# Designing a nanobody against a pyridoxamine 5'-phosphate oxidase-like domain

The surface this nanobody covers is a patchwork of strand, loop and helix, with nonpolar side chains lying among polar and charged ones. It belongs to a pyridoxamine 5'-phosphate oxidase N-terminal domain-containing protein from the Terrabacteria group. Every structure and outcome here is computed, not measured.

Target sequence, possibly one domain of the protein: MVAIDTSTDFGKRLLERLHDEEIVWLVTVNRHGVPQPSPVWFHWEQDEVLIFSQPNAPKVRNIATNPAVALHLNSSPHGDDIAILTGTAEVADDAPKVDQVDAFVRKYERGLRSLGMAPEEMAASYSATIRVTIEHVRGW

Starting nanobody: QVQLVESGGGLVQAGGSLRLSCAASGSGFDPLAEGWYRQAPGKQRELVAAIILMLRIEYADSVKGRFTLSRDNAKNTVYLQMNSLKPEDTAVYYCNVVGDGNYWGQGTQVTVSS

Co-folded model of the target and the binder:
């Protein structure tokens, strides 16, 4: 578990980006040892990232056999705004579901409307909650 | 592997409606994009409608307001409701899913008579 250092410009901006940006890239490793990047919706809170997934998705199977993961945000086109987080993932049965995380529902309200999906419907379909405990942060 | 099964094409008079269905099956389903393309004779395949990254639905300008893309998550099925059909909508319609690979349906003919 690692705290983001808000005394630096990087750390201040990273917290803003984790709250505001809609997509993070989750990298899992499949059973053949091949990295599998996926863009996902996410909720950041207290050095953890929550990702809501369908239970049968490849990323869920991957973390069951190898919990080491990376998360990264998009850089600028010129390689600025680098943010990389690494840590350990688990499917957490004790974690809140989508419709129990008000901040997540507010963040993705437009996306849910575009998909025609109520928060309760997303909670039923995306019922596997992946919890990523962040261990290291790097970037520029 | 994802397999796509399309249905719902056919012949319809101008002003009519059709509903295309694309059911996805196979190992794991985690799409980045899913939707429909169409190809008329002698033309390039063009996007009709797609759900992008669970963020938005994108429509071709020529179909906005007439076509509606939707998804049944429980059935892993994407629907294209096509209303107010015009002869220029005549084409083969292809279901497309981008996930761990790029998957296409076999295509279904939609013919709109004047």
């Amino acid at each position: 578990m690692v705290a983001i250092d808000t005394s630096t410009d990087f750390g201040k901006r990273l917290l803003e980006r984790l709250h505001d940006e809609e997509i993070v890239w989750l990298v899992t490793v499949n059973r053949h040892g091949v990295p599998q990047p996926s863009p996902v919706w996410f909720h950041w809170e207290q050095d953890e990232v929550l990702i809501f997934s369908q239970p049968n998705a490849p990323k869920v199977r991957n973390i069951a056999t190898n919990p080491a993961v990376a998360l990264h945000l998009n850089s600028s086109p010129h390689g600025d705004d680098i943010a990389i987080l690494t840590g350990t993932a688990e499917v957490a049965d004790d974690a809140p579901k989508v419709d129990q995380v008000d901040a997540f529902v507010r963040k993705y309200e437009r996306g849910l409307r575009s998909l025609g999906m109520a928060p309760e419907e997303m909670a039923a379909s995306y019922s596997a909650t992946i919890r990523v405990t962040i261990e290291h942060v790097r970037g520029w | 592997q994802v397999q796509l099964v399309e249905s719902g094409g056919g012949l319809v008079q101008a002003g009519g409606s059709l509903r295309l269905s694309c059911a996805a099956s196979g190992s794991g389903f985690d799409p980045l994009a899913e939707g429909w393309y169409r190809q008329a004779p002698g033309k390039q395949r063009e996007l009709v409608a797609a759900i992008i990254l669970m963020l938005r639905i994108e429509y071709a300008d020529s179909v906005k307001g007439r076509f509606t893309l939707s998804r049944d998550n429980a059935k892993n099925t994407v629907y294209l409701q096509m209303n107010s059909l015009k002869p220029e909508d005549t084409a083969v319609y292809y279901c497309n899913v981008v996930g761990d690979g790029n998957y296409w349906g076999q295509g279904t003919q939609v013919t709109v008579s004047s």

Numbering runs sequentially along each chain, with no antibody scheme. In the binder's CDR1 loop, D30 rests against target A57 and P58 and forms a salt bridge with K59, while L32 touches target P39. In CDR2, L53 meets target P39, M54 meets L115 and Y126, L55 meets W41, and I57 makes a backbone hydrogen bond to S114.

Substitutions are always in the binder. Each variant is built on, and compared with, the incumbent: the best design so far.

## Variant 1

Q: What happens with D30->P + L55->F, in CDR1 and CDR2?

A: Predicted affinity is lower, and the starting design stays. No reliable pose emerges. Proline cannot keep the salt bridge to target K59, and phenylalanine brings extra bulk beside target W41. Either could be responsible.

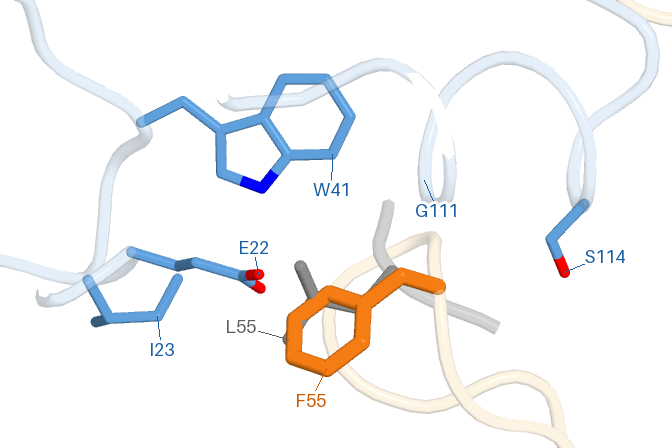
Binder L55->F near target E22, I23 and W41, with the old side chain gray, the new one orange and target residues blue. In every panel, a dashed line is a polar contact in that particular model; the text goes by what most predictions agree on, which may be fewer bonds.

## Variant 2

Q: How does L53->V + L55->V, shortening two CDR2 leucines, compare?

A: The prediction is about level, so neither is kept. The valines still reach target P39 and W41, respectively. Binder M54 loses target L115, while binder D30 adds packing and a hydrogen bond at target K59, and framework N73 bonds to target Q54. These shifts may offset each other.

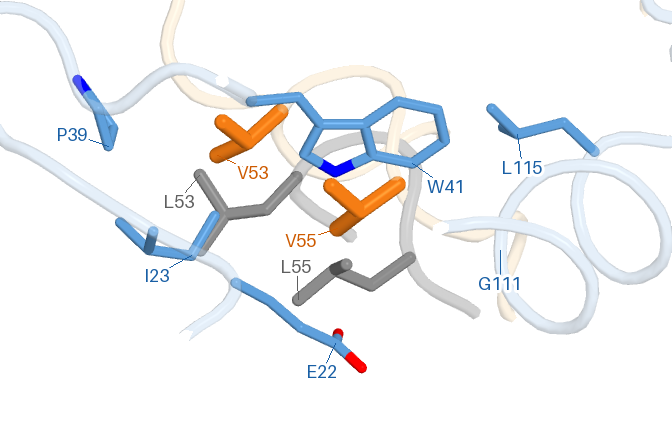
Binder L53->V + L55->V near target I23, P39 and W41.

## Variant 3

Q: What does D100->F do in CDR3?

A: Predicted affinity hardly moves, and the incumbent stands. The aspartate has no steady partner, whereas the phenylalanine lies against target Q36 and P58. Added contact does not automatically improve a design.

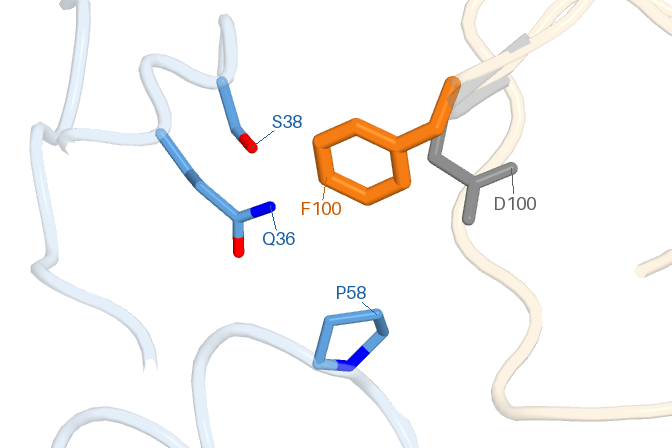
Binder D100->F near target Q36, S38 and P58.

## Variant 4

Q: How does D30->Y in CDR1 fare?

A: It comes out behind in the prediction and is dropped. The model finds no dependable placement for the binder. Aspartate fits against target A57 and P58 and pairs with K59, so a large, neutral ring plausibly costs both fit and charge pairing.

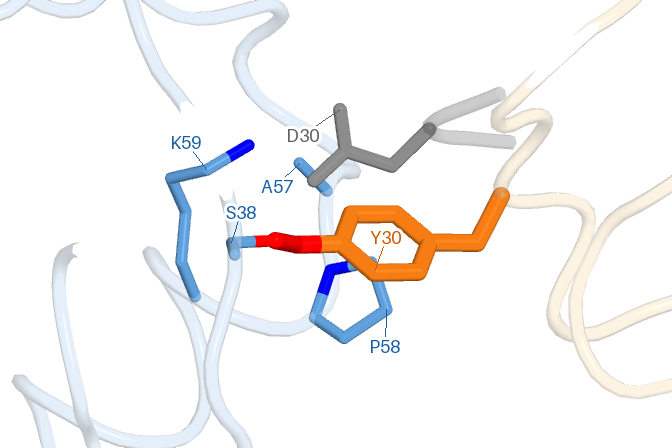
Binder D30->Y near target A57, P58 and K59.

## Variant 5

Q: What follows from F29->L in CDR1?

A: The modelled interaction is essentially unchanged, so F29 stays. Phenylalanine only grazes target Q54 and P58, and leucine grazes Q54 and N56. Binder L53 gains a backbone hydrogen bond to target W41, without evident benefit.

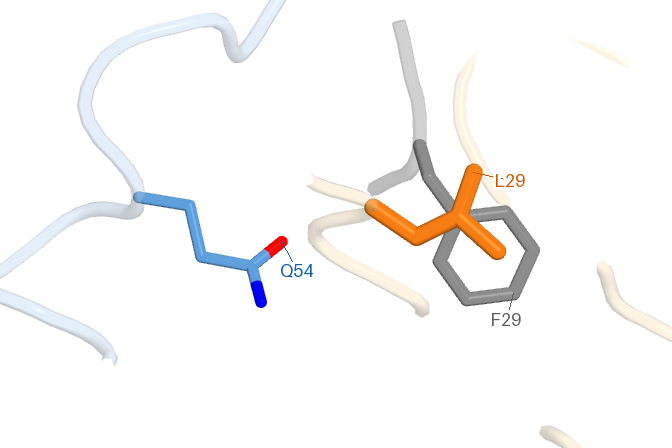
Binder F29->L near target Q54.

## Variant 6

Q: What is the effect of L32->F in CDR1?

A: The modelled interaction gets much stronger, and this variant becomes the incumbent. Both side chains sit on target P39, but aromatic rings stack well against proline. CDR2 also engages more: binder L53 adds packing on target I23 and a backbone hydrogen bond to W41, and binder L55 reaches target E22. The ring may help seat the neighboring loop.

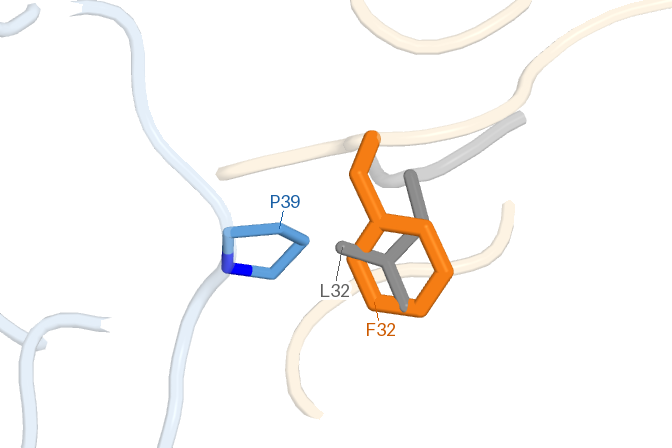
Binder L32->F near target P39.

## Variant 7

Q: Where does S27->K + D100->F, in CDR1 and CDR3, leave the design?

A: Predicted affinity is higher, and both substitutions carry forward. S27 has no lasting contact, but K27 makes a backbone hydrogen bond to target R61. D100, which in this incumbent touches target P58, gives way to a ring spanning Q36, S38, P58 and K59. D100->F alone made no difference before F32 was present, so the gain could come from K27, from F100 in its new setting, or from both.

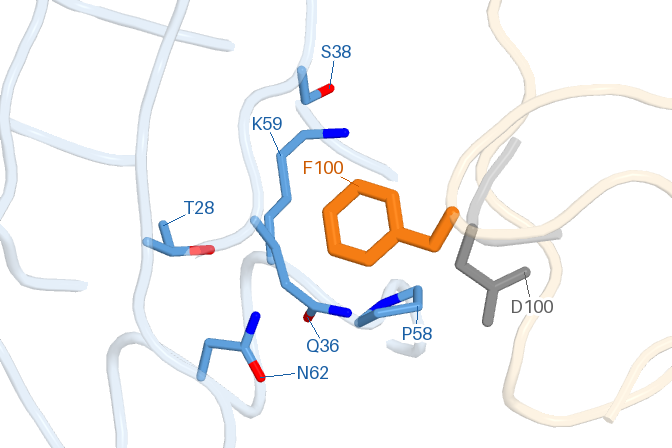
Binder D100->F near target Q36, S38, P58 and K59.

## Variant 8

Q: How does F29->V in CDR1 compare?

A: The modelled interaction gets weaker, so F29 remains. Phenylalanine brushes target Q54, A57 and P58, and valine brushes Q54 and P58. Binder K27 loses its bond to target R61, and binder D30 leaves target A57. Leucine was tolerated earlier, so valine's short, branched shape may support CDR1 less well.

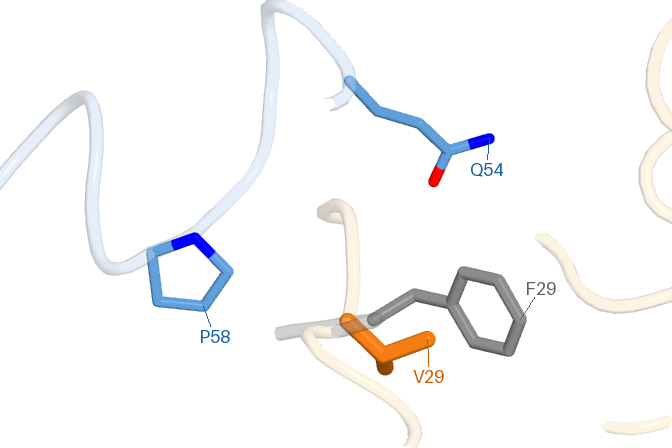
Binder F29->V near target Q54 and P58.

## Variant 9

Q: What results from F32->V + I57->L, in CDR1 and CDR2?

A: The pair falls behind in the prediction and is discarded. V32 still touches target P39, and L57 skims target S114 and L115 where isoleucine skims S114. Binder K27, D30 and F100 lose their contacts with target R61, A57 and S38, respectively. Removing the ring is a plausible cause, given variant 6, but is not isolated here.

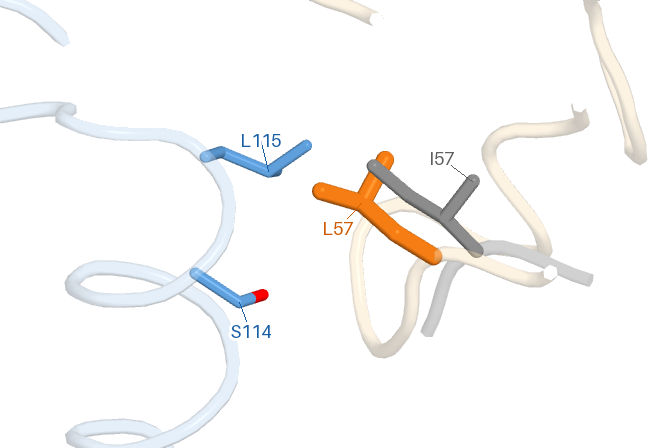
Binder I57->L near target S114 and L115.

## Variant 10

Q: What does the prediction make of D30->M in CDR1?

A: Predicted affinity is far lower, and the incumbent holds. No convincing pose is found. Methionine is flexible and could in principle pack on target A57 and P58, but it cannot form a salt bridge with K59. Together with the tyrosine result, this suggests that nonpolar contact cannot replace the compact acid.

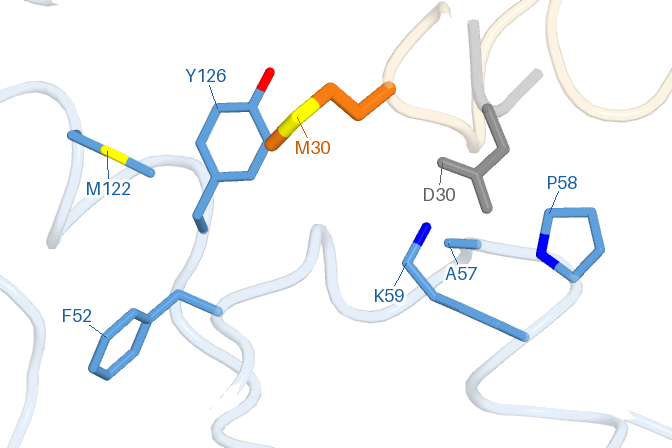
Binder D30->M near target A57, P58 and K59.

## Variant 11

Q: How does I51->D + L55->M in CDR2 turn out?

A: The modelled interaction gets much weaker, and neither is retained. D51 still meets target L115, putting a charge against a nonpolar side chain. M55 keeps target E22, I23 and W41 but misses Y108, which leucine reaches. Binder K27, N76 and F100 also lose their links to target R61, Q54 and S38, respectively. Either substitution could contribute.

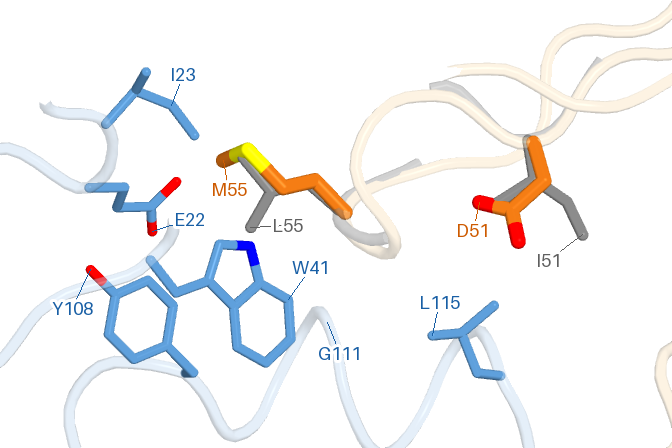
Binder I51->D + L55->M near target E22, I23, W41, Y108 and L115.

## Variant 12

Q: What comes of L55->K in CDR2?

A: It lands far behind in the prediction, with no trustworthy pose, so L55 stays. Leucine nestles among target E22, I23, W41 and Y108. Although E22 is acidic, its neighbors are largely nonpolar, and burying a charge among them is probably costly.

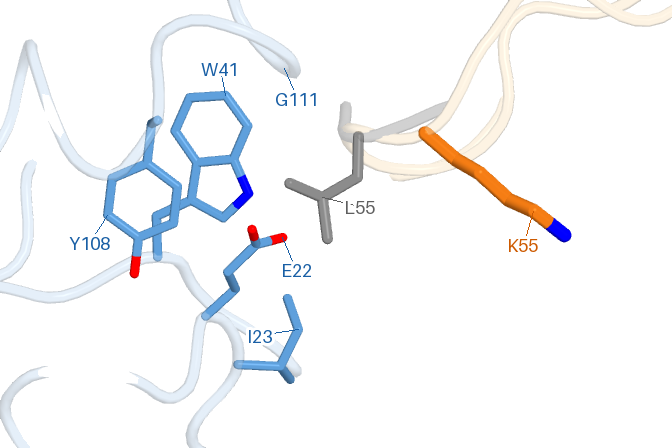
Binder L55->K near target E22, I23, W41 and Y108.

## Variant 13

Q: What happens with F29->Y in CDR1?

A: This variant comes out ahead in the prediction and takes over as the incumbent. Both rings make only glancing contact with target Q54, A57 and P58, so the contacts do not explain the gain. The added hydroxyl may suit this partly polar edge.

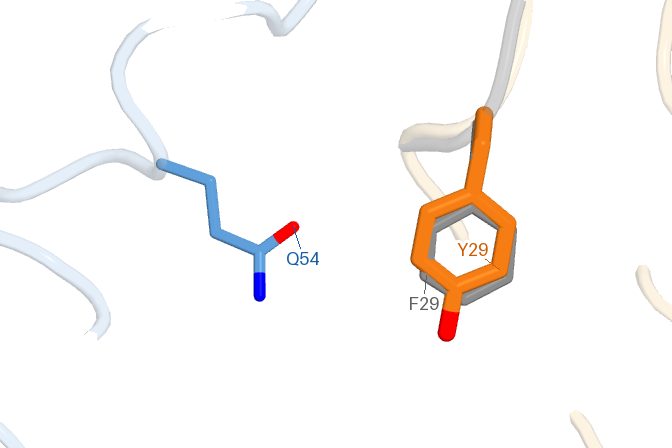
Binder F29->Y near target Q54.

## Variant 14

Q: How does Y29->Q + D30->G in CDR1 fare?

A: Predicted affinity is much lower, and the incumbent is kept. The binder cannot be placed with confidence. Glutamine removes the ring beside target Q54, while glycine removes the charge facing target K59 and may loosen the loop. Their effects cannot be separated.

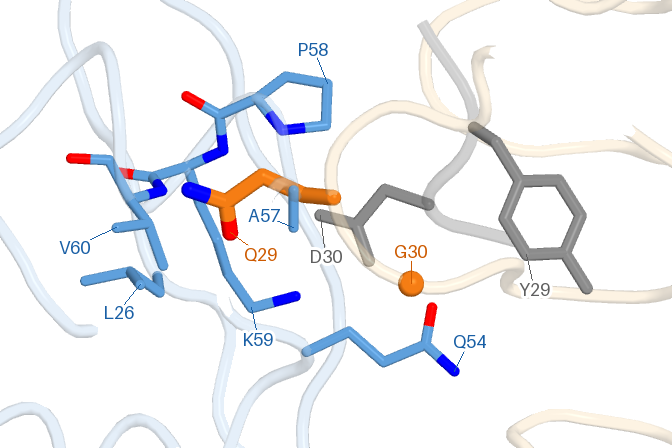
Binder Y29->Q + D30->G, laid onto the earlier design's pose, near target Q54, A57, P58 and K59.

## Variant 15

Q: What is the effect of G28->A + D30->A in CDR1?

A: The modelled interaction gets far weaker, so both are set aside. Again there is no reliable pose. G28 lies lightly against target P58 and R61, and alanine may restrict the backbone there. Losing the salt bridge to target K59 fits the other position 30 results, though G28->A may share the responsibility.

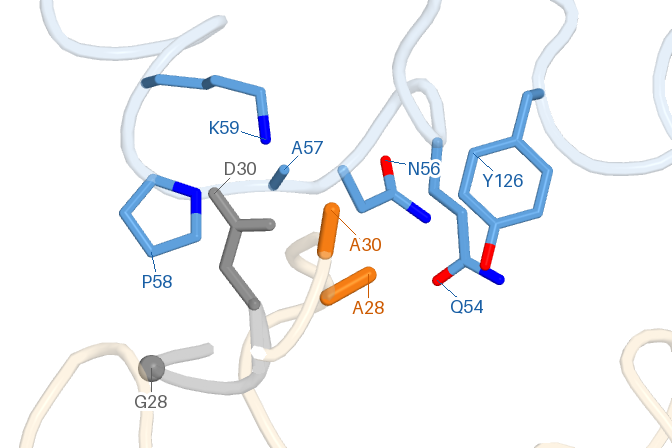
Binder G28->A + D30->A, laid onto the earlier design's pose, near target A57, P58 and K59.

## Variant 16

Q: What does F32->Y do in CDR1?

A: The two designs are roughly tied in the prediction, and F32 stays. Tyrosine rests on target P39 just as phenylalanine does. The ring seems to be what matters, with the hydroxyl making little difference.

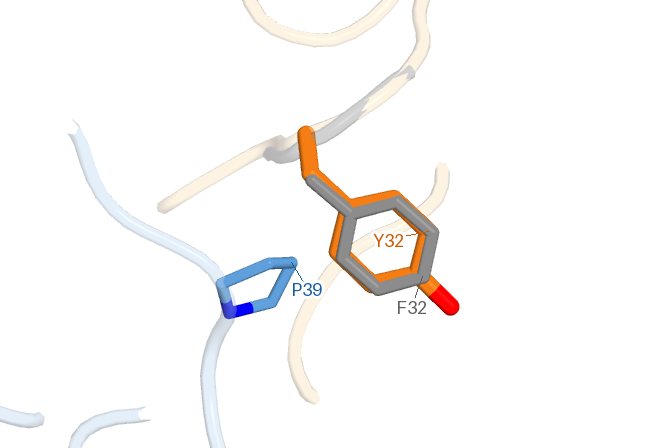
Binder F32->Y near target P39.

## Variant 17

Q: How does Y29->M + R56->Y, in CDR1 and CDR2, compare?

A: Predicted affinity is far lower, and neither carries forward. M29 grazes target A57 and P58 but no longer Q54. Y56 brushes target R110 as well as S114, which arginine also skims. Binder K27, N76 and F100 lose target R61, Q54 and S38, respectively. The binder may shift as a whole, but which substitution drives this is unresolved.

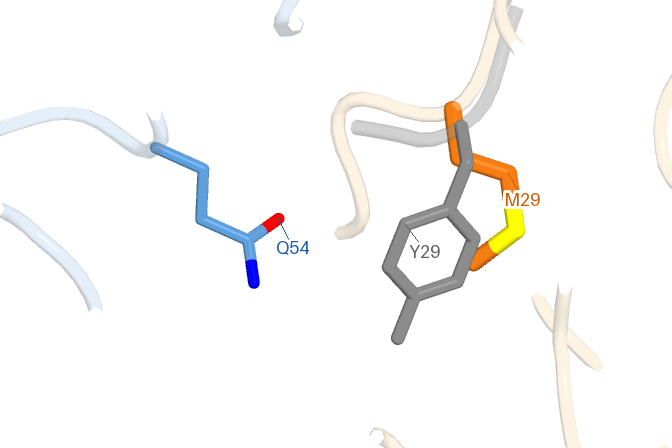
Binder Y29->M near target Q54.

## Variant 18

Q: What follows from L55->I in CDR2?

A: It comes out behind in the prediction, so leucine remains. Isoleucine keeps target E22, I23 and W41 but loses Y108 and the backbone hydrogen bond that L55 makes to S114 in this incumbent. Leucine's shape appears to fit better. Valine was tolerated in variant 2, but alongside L53->V and before these extra contacts had formed.

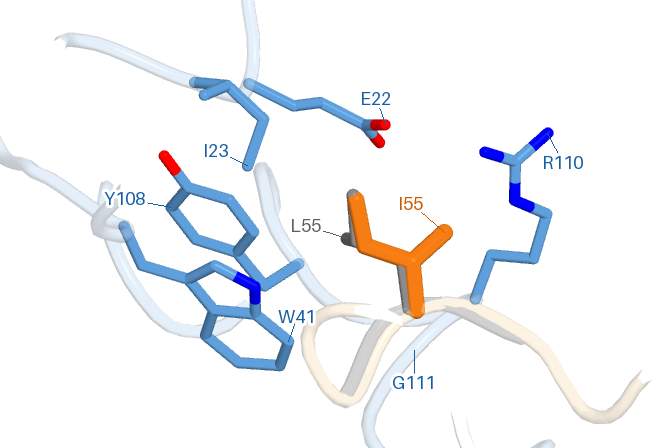
Binder L55->I near target E22, I23, W41 and Y108.

## The resulting design

The best design overall is variant 13, carrying S27->K + F29->Y + L32->F + D100->F. Its predicted affinity is far higher than that of the starting nanobody, and its interface is modelled with confidence.

Final sequence: QVQLVESGGGLVQAGGSLRLSCAASGKGYDPFAEGWYRQAPGKQRELVAAIILMLRIEYADSVKGRFTLSRDNAKNTVYLQMNSLKPEDTAVYYCNVVGFGNYWGQGTQVTVSS

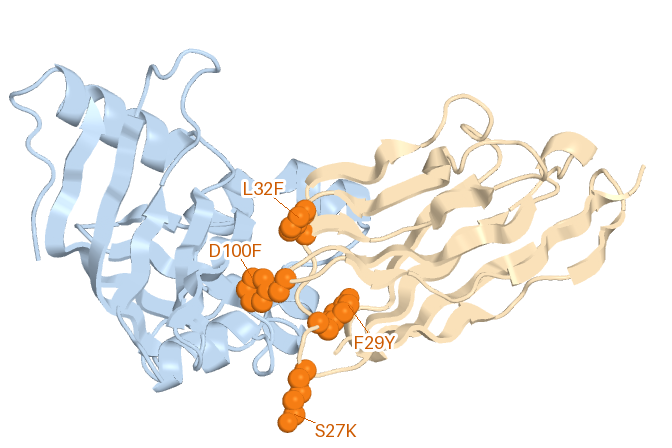
The whole final complex, with the target pale blue, the binder pale orange and the side chains that differ from the start as orange spheres.

## What this target wants from a binder

In CDR1, the predictions favor aspartate at position 30, paired with target K59, and an aromatic ring at 32, phenylalanine or tyrosine, on target P39. Tyrosine does best among the residues tried at 29, despite little direct contact. K27, bonded to target R61, and F100 in CDR3, lying across target Q36, S38, P58 and K59, are favored as a pair.

In CDR2, the favored design presents nonpolar side chains. Leucine at 55 fits among target E22, I23, W41 and Y108, and L53 covers target I23 and P39. I51, M54 and I57 gather around target L115, with M54 also reaching W41, M117 and Y126. Framework N73 and N76 add hydrogen bonds to target E121 and Q54, though neither is tested by substitution.

The predictions argue against replacing D30, since every variant lacking it loses a dependable pose. They also disfavor lysine or isoleucine at 55 and valine at 29. Valine at 32 and aspartate at 51 look unpromising, but each is tried only alongside another substitution.